# Mutating a minibinder against a putative nucleic acid-binding protein

The target was a putative nucleic acid-binding protein from Hyphomicrobiales.

Target sequence: MTFRLCVDLNVWIAHFLAEAKGARVSAARSVVQAVQEGRSGLGPVQLVVSHTMLSRLQDVLIRKGATPESSGRLIDLIASFARLGPAPEFPRMVLGGGVEPTRDARPPLHDPYDPAFLPKPTDTEDGRVIDTALAGRADALVTANFRDFAHHGDTVILRGRLHIRRTAEHDLVIVRPQEMAEWLRSGRRPSPP

Starting binder sequence: DDDDDDDDDDDEDLKKYLRNGKGFLKSFIKYFMKEAKEAAENDPERAEEIKKFLKKTKKSFFK

The two are predicted to dock like this:
């Protein structure tokens, strides 16, 4: 069973910073390394991304000092990893509007404007990340800015650190990097003591 | 709790890392070389696609 993980932009940035600083201990770095290795204590890991998230990540990279050329190369690597990555039966990324045809539940969407993708499109950056995670049927969305994603209607597992966003068709765990890193290492979702 | 912004736009180490990009590429090269080797027997078209991607990408980053 493949664990499907959506990685928020701020976790990618924290990973890059940890790499740039040579940090030996970083939860964001551990999470991204598990994605890069395609394996974890949960078994195979499939990265969930969308064109919208990648475009936004490129903008953030440029704001952080990348050139257009270097940011494009970095984005191409991430996109290619998702497309060519560790899910051998379905090495596909979620493209445009957060839709992912990685399971047999729905046909590939030909167009990011397919009504099945847009039951209620959001106009915020954080909302578009949630939409990607939900459309790609991610098991978890890992984010360093948990407060921006938390919703008072969530099922609370660890307050401020791990919530479950429940929808009619899919439950999405929203989780901080430290908790995600431990989950990936141990294979067990963090829970109250 | 912290300063409201853990995001330091003036970090020179980060700027250099992002403009170079080779450190990030190195991690992906290792993974993709392993994938190409494992795919070579059972999915030679995928293995070839990965090898072409790696060749193009290395050339782009290490000019």
């Amino acid at each position: 069973m493949t664990f499907r993980l959506c990685v928020d932009l701020n976790v990618w940035i924290a990973h890059f910073l940890a790499e740039a600083k040579g940090a030996r201990v970083s939860a964001a770095r551990s999470v991204v390394q598990a994605v890069q290795e395609g394996r974890s204590g949960l078994g195979p890991v499939q990265l969930v991304v969308s064109h919208t998230m990648l475009s936004r990540l490129q903008d953030v990279l440029i704001r952080k000092g990348a050139t257009p050329e270097s940011s494009g190369r970095l984005i191409d690597l991430i996109a290619s990893f998702a497309r060519l990555g560790p899910a051998p039966e379905f090495p596909r990324m979620v493209l445009g509007g957060g839709v992912e045809p990685t399971r047999d539940a729905r046909p590939p969407l030909h167009d990011p404007y397919d009504p099945a993708f847009l039951p209620k499109p959001t106009d915020t950056e954080d909302g578009r990340v949630i939409d990607t995670a939900l459309a790609g049927r991610a098991d978890a969305l890992v984010t360093a800015n948990f407060r921006d994603f938390a919703h008072h209607g969530d099922t609370v597992i660890l307050r401020g650190r791990l919530h479950i966003r429940r929808t009619a068709e899919h439950d999405l765990v929203i989780v901080r990097p430290q908790e995600m890193a431990e989950w990936l290492r141990s294979g067990r979702r963090p829970s109250p003591p | 709790d912290d300063d409201d912004d853990d995001d330091d736009d003036d970090d020179e180490d980060l700027k250099k890392y992002l403009r170079n990009g080779k450190g990030f590429l190195k991690s992906f090269i290792k993974y993709f070389m392993k994938e190409a080797k494992e795919a070579a027997e059972n999915d030679p078209e995928r293995a070839e696609e990965i090898k072409k991607f790696l060749k193009k990408t290395k050339k782009s980053f290490f000019k």

All structures and mutational effects described here were inferred from computational predictions, not measured.

## Leu14Trp/Leu18Ala/Phe61Asn

In the binder's first helix, Leu14 and Leu18 both lay against target Phe16 and Lys64; in the third, Phe61 touched target Arg73. The modelled interaction became far weaker, so the starting design remained the template. No reliable binding pose emerged. Crowding at position 14 may have contributed, but the effects could not be separated.

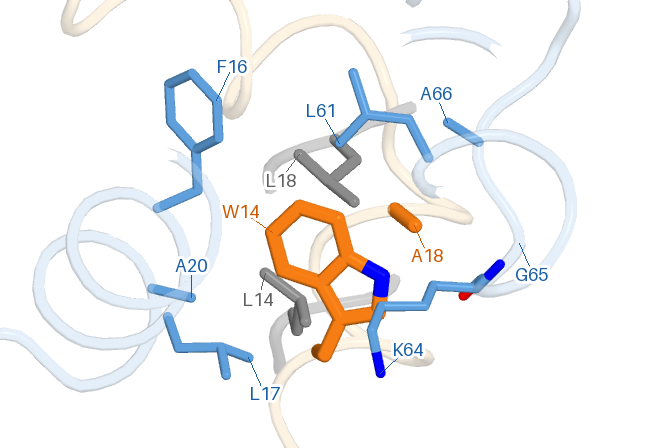
Leu14Trp and Leu18Ala, with old side chains gray, new ones orange, and target residues including Phe16, Leu17 and Lys64 blue. Dashes in these pictures mark polar contacts in a single prediction; the text goes by what most predictions agree on, which may be fewer bonds.

## Asp13Lys/Ser27Thr/Phe61Tyr

Asp13 formed a salt bridge with target Lys21, Ser27 in the second helix grazed target Gln36, and Phe61 met target Arg73. This mutant was expected to be a stronger binder and became the template. Lys13 lost the bridge, Tyr61 stayed against Arg73, and Thr27 settled onto Gln36, perhaps through its extra methyl group. Binder Glu38 also gained a salt bridge to target Arg39.

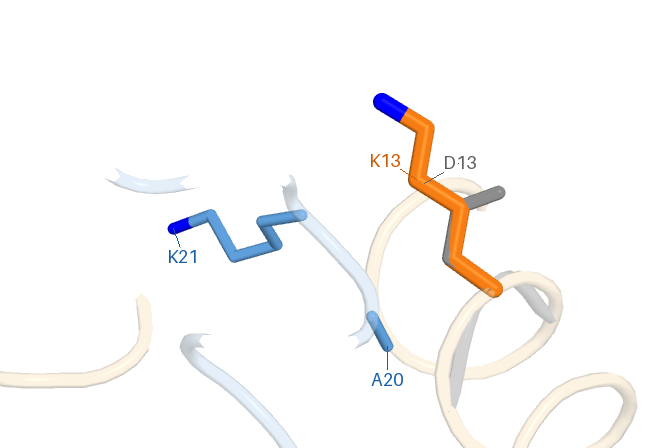
Asp13Lys beside target Ala20 and Lys21.

## Leu14Ile/Leu18Ile/Arg19Lys

Both leucines covered target Phe16, while Arg19 hydrogen-bonded to the backbone of target Gly65. The mutations weakened the modelled interaction. Ile14 lost target Phe16, Ile18 lost target Lys64, and Lys19 lacked the hydrogen bond. Side chains that branch near the backbone may fit this surface less well.

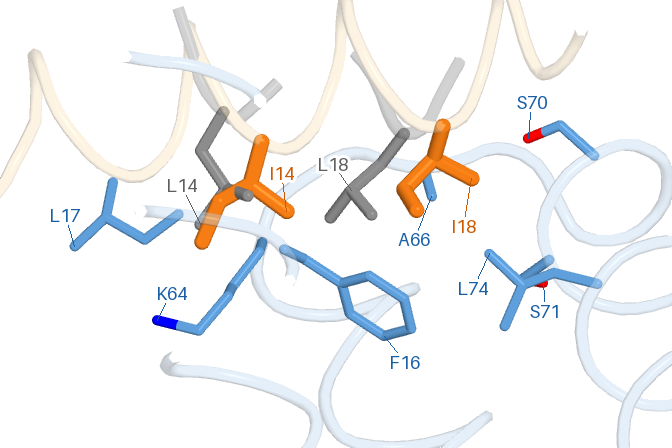
Leu14Ile and Leu18Ile with target Phe16, Leu17 and Lys64.

## Arg19Trp/Phe24Trp/Asp43Ala

Phe24, in the second helix, sat among target Trp12, Phe16, Leu74, Leu77, Ile78 and Phe81. Arg19 bonded to target Gly65, and loop residue Asp43 had no lasting partner. A much weaker binder was predicted, and it could not be placed with confidence. Tryptophan may have been too large for the hydrophobic pocket around position 24.

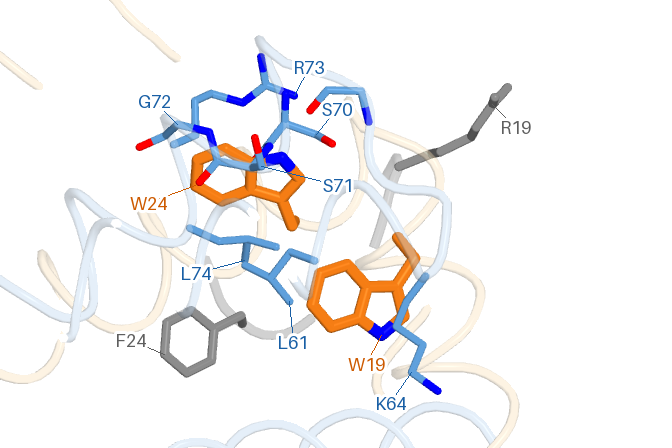
Phe24Trp and Arg19Trp laid onto the template's pose, near target Leu61, Thr67 and Leu74.

## Tyr31Asn/Phe53Val/Tyr61Phe

Tyr31 hydrogen-bonded to target Glu37. On the third helix, Phe53 touched target Asp76, Ser80 and Leu84, and Tyr61 met target Arg73. Here the modelled interaction weakened. Asn31 kept only target Gln36, Val53 kept only Leu84, and Phe61 scarcely reached Arg73. The binder shifted and its first helix lost some contact with target Phe16, possibly the combined effect of trimming three side chains.

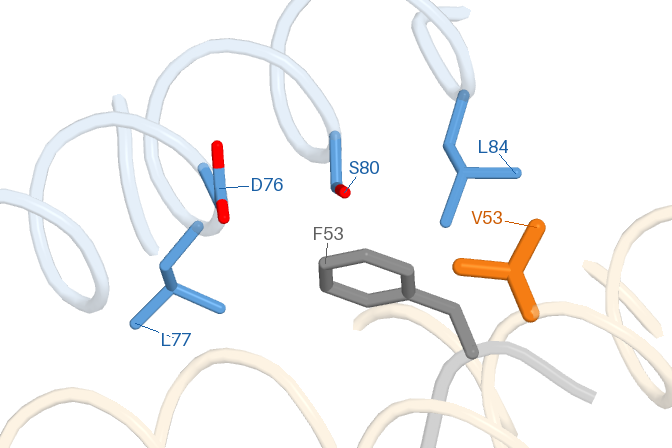
Phe53Val opposite target Asp76, Leu77, Ser80 and Leu84.

## Lys15Asn/Phe24Val/Glu35Tyr

Lys15 rested on target Gly65 and Phe24 filled the pocket, whereas Glu35, farther along the second helix, made no steady contact. Predicted binding was about the same, and the template was kept. In a shifted pose, Asn15 bonded to the backbone of target Lys64 and Val24 touched only target Phe16. Tyr35 spread over target residues including Gln36, Phe81 and Leu84, which may have offset the lost pocket contacts.

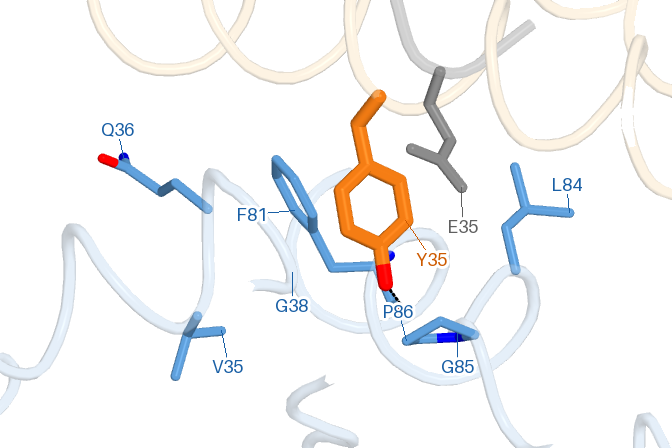
Glu35Tyr with target Gln36, Phe81 and Leu84.

## Asp6Leu/Glu12Lys/Phe32Lys

Asp6 in the N-terminal loop and Glu12 in the first helix had no stable partners; Phe32 lay on target Phe81 and Leu84. The modelled interaction grew stronger, and all three mutations were carried forward. Lys32 preserved that packing and added a hydrogen bond to the backbone of target Gln36, suggesting that its hydrocarbon stem could replace the ring. Leu6 and Lys12 made no steady contact.

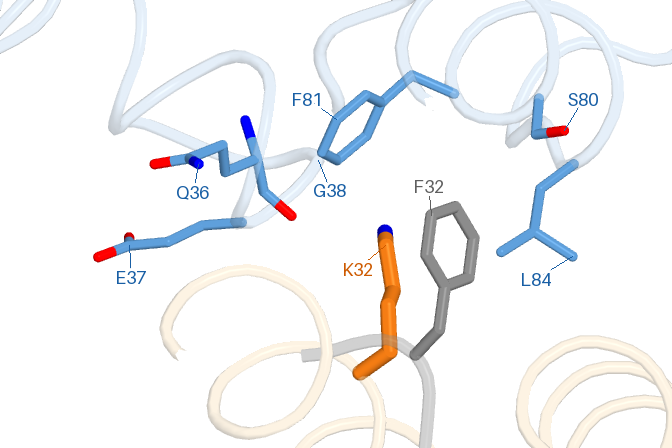
Phe32Lys near target Gln36, Phe81 and Leu84.

## Asp3Tyr/Asp11Glu/Gly21Ser/Leu25Phe

Asp3 and Asp11 were not engaged, Gly21 in the loop after the first helix brushed target Leu74, and Leu25 touched target Leu77. The result was a stronger predicted binder, which became the template. Tyr3 lay against target Asn10, Ile13, Val60 and Lys64, while binder Glu11 and Asp4 formed salt bridges to that lysine. Ser21 contacted Leu74, and Phe25 retained Leu77. Recruiting the N-terminal loop plausibly helped by widening the interface.

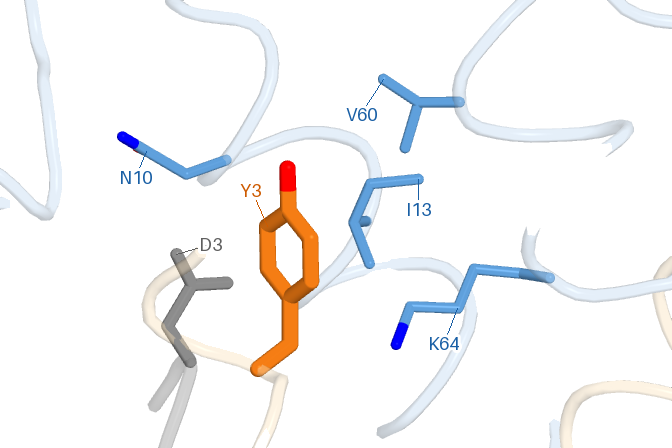
Asp3Tyr with target Asn10, Ile13, Val60 and Lys64.

## Tyr31Asn/Glu35Asp/Phe53Ala

Tyr31 now hydrogen-bonded to target Gln33, Glu35 skimmed target Glu37 and Leu84, and Phe53 covered target Ser80, Arg83 and Leu84. Together the mutations strengthened the modelled interaction and were adopted. Asn31 bonded to the backbone of target Gln36, Asp35 paired with target Arg39, and Ala53 still reached Leu84. The new polar contacts may explain the gain, although Tyr31Asn had also appeared in a weaker mutant.

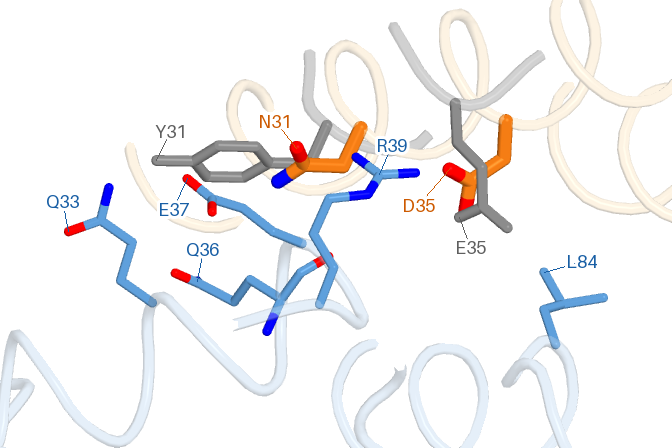
Tyr31Asn and Glu35Asp beside target Gln36, Glu37 and Arg39.

## Asp4Tyr/Phe25Leu/Thr27Asn/Lys32Trp

Asp4 formed salt bridges with target Arg63 and Lys64. Phe25 touched target Leu77, Thr27 target Gln36, and Lys32 target Phe81 and Leu84. This mutant was expected to bind far more weakly. Tyr4 met target Asn10 but lost both bridges. The pose moved, with Leu25 on target Leu74, Asn27 off Gln36, and Trp32 reaching Leu77. Lost charge pairing and added bulk were both plausible causes.

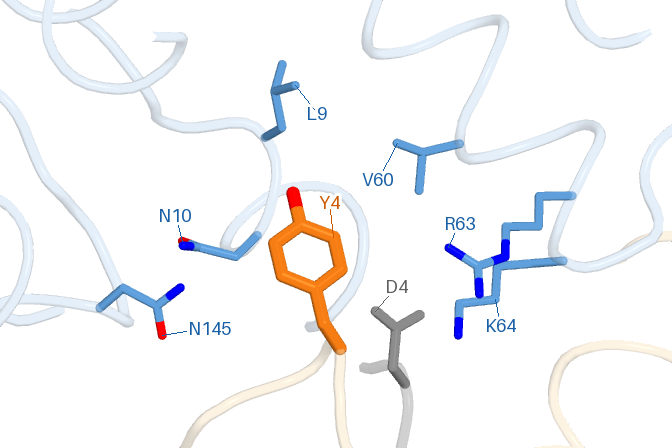
Asp4Tyr near target Asn10, Arg63 and Lys64.

## Phe24Ile/Lys32Arg/Lys34Glu

Phe24 occupied the pocket, Lys32 lay across target Phe81 and Leu84, and Lys34 sat near the like charge of target Arg39. The modelled interaction weakened sharply. Ile24 retained only target Leu74, Arg32 turned to target Gln36, and Glu34 found no partner. Any relief of repulsion was probably outweighed by lost hydrophobic packing.

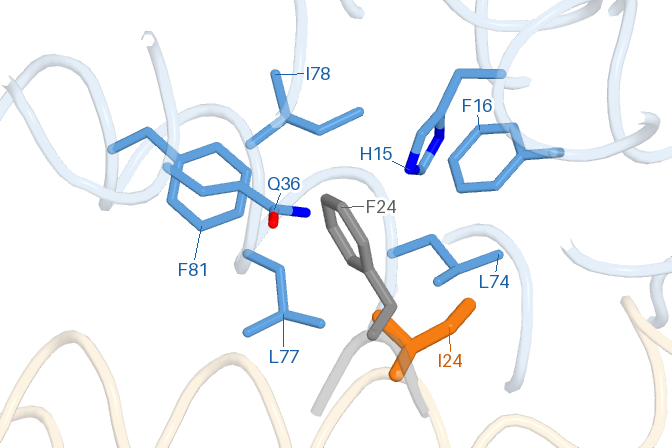
Phe24Ile among target Phe16, Leu74, Leu77, Ile78 and Phe81.

## Leu18Ser/Thr27Val/Ala53Val

Leu18 touched target Phe16, Leu61, Lys64 and Ala66 and made a backbone hydrogen bond to target Ser70. Thr27 and Ala53 met target Gln36 and Leu84, respectively. Expected binding hardly changed, and the template stood. Both valines kept those partners, while Ser18 retained only the backbone bond. The contacts did not explain why losing the leucine's packing cost so little.

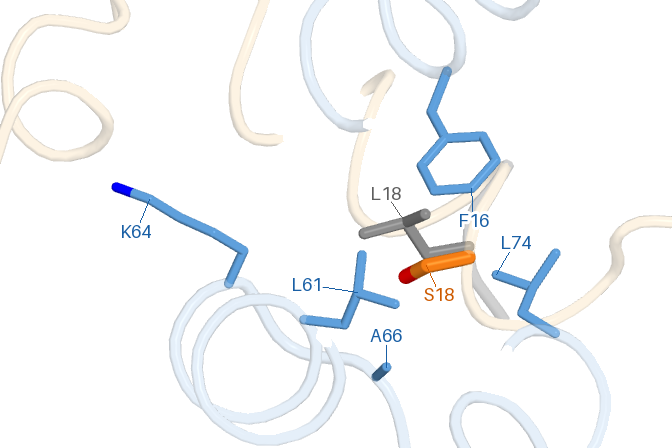
Leu18Ser with target Phe16, Leu61, Lys64 and Ala66.

## Asp4Gly/Leu18Lys/Ser21Asp

Asp4 paired with target Arg63 and Lys64, Leu18 lay by target Phe16 and Leu61, and Ser21 touched target Leu74. A far weaker modelled interaction followed. Although Asp21 gained a salt bridge to target Arg73, Gly4 lost both of its bridges and Lys18 only grazed target Ser70 and Arg73. A charge at position 18 probably suited the nonpolar patch poorly.

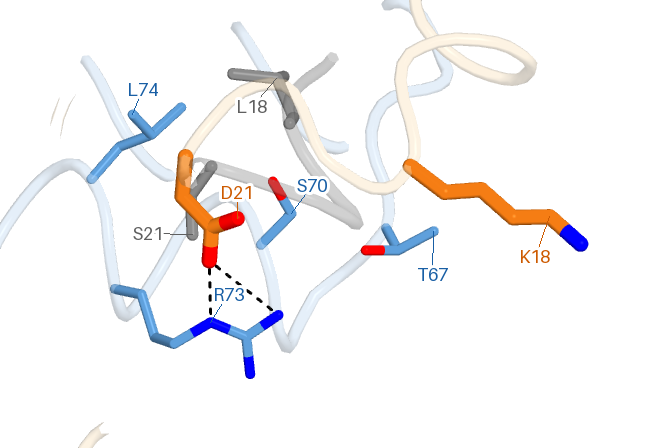
Leu18Lys and Ser21Asp near target Ser70, Arg73 and Leu74, with the template laid onto the new pose.

## Leu18Ser/Phe25Leu/Asp35Gln

Leu18 covered the patch around target Phe16, Phe25 rested on target Leu77, and Asp35 paired with target Arg39. The prediction was for a weaker binder. Ser18 again kept only its backbone bond, Leu25 stayed on Leu77, and Gln35 traded the salt bridge for a hydrogen bond to the backbone of target Glu37. Since Leu18Ser had been tolerated in another combination, the lost charge or lost ring seemed likelier causes.

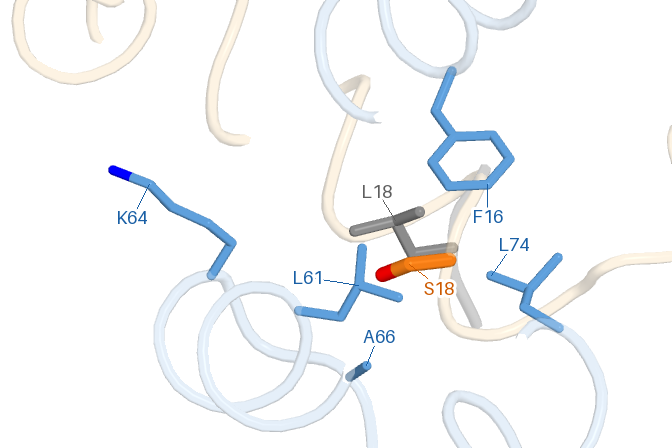
Leu18Ser facing target Phe16, Leu61 and Leu74.

## Leu14Val/Lys32Glu/Ala53Glu

Leu14 contacted target Phe16, Leu17 and Lys64; Lys32 and Ala53 shared target Leu84. With these mutations, the modelled interaction became much weaker. Val14 reached only Leu17, Glu32 lost target Phe81, and binder Glu11 lost its bridge to Lys64. Glu53 bonded to target Ser80 and Arg83, apparently too little to repay those losses.

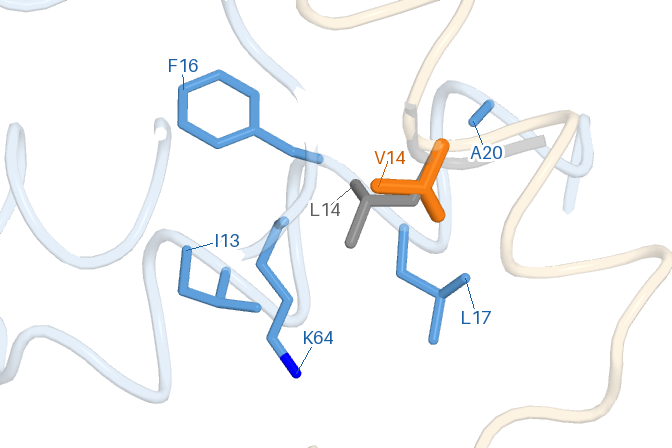
Leu14Val beside target Phe16, Leu17 and Lys64.

## The final design and what the target favors

The best design was the template formed by Tyr31Asn/Glu35Asp/Phe53Ala, which also carried Asp13Lys/Ser27Thr/Phe61Tyr, Asp6Leu/Glu12Lys/Phe32Lys and Asp3Tyr/Asp11Glu/Gly21Ser/Leu25Phe. Its interface was confidently predicted, and it was expected to be a far stronger binder than the starting design.

Final binder sequence: DDYDDLDDDDEKKLKKYLRNSKGFFKTFIKNKMKDAKEAAENDPERAEEIKKALKKTKKSYFK

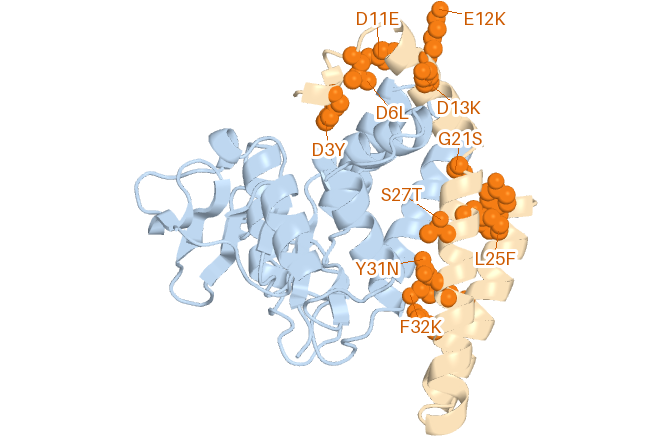
The final complex, with the target pale blue, the binder pale orange, and side chains that differ from the start as orange spheres.

Because mutations came in groups, preferences at single positions remain inferences. The predictions favored a hydrophobic center, with binder Phe24 in the pocket, Leu14 on target Phe16 and Leu17, and Phe25, the unmutated Phe28 and Lys32 along target Leu77, Phe81 and Leu84. Around it, they favored acidic residues at binder positions 4, 11, 35 and 38, facing target Arg63, Lys64 and Arg39. Binder Tyr3 extended the interface, and the small polar Thr27 and Asn31 met target Gln36.

Position 18 accepted leucine or, in one setting, serine, and position 53 needed no ring. The predictions argued against replacing Leu14, putting tryptophan or isoleucine at 24, placing lysine at 18, or removing the negative charge at 4 or 35.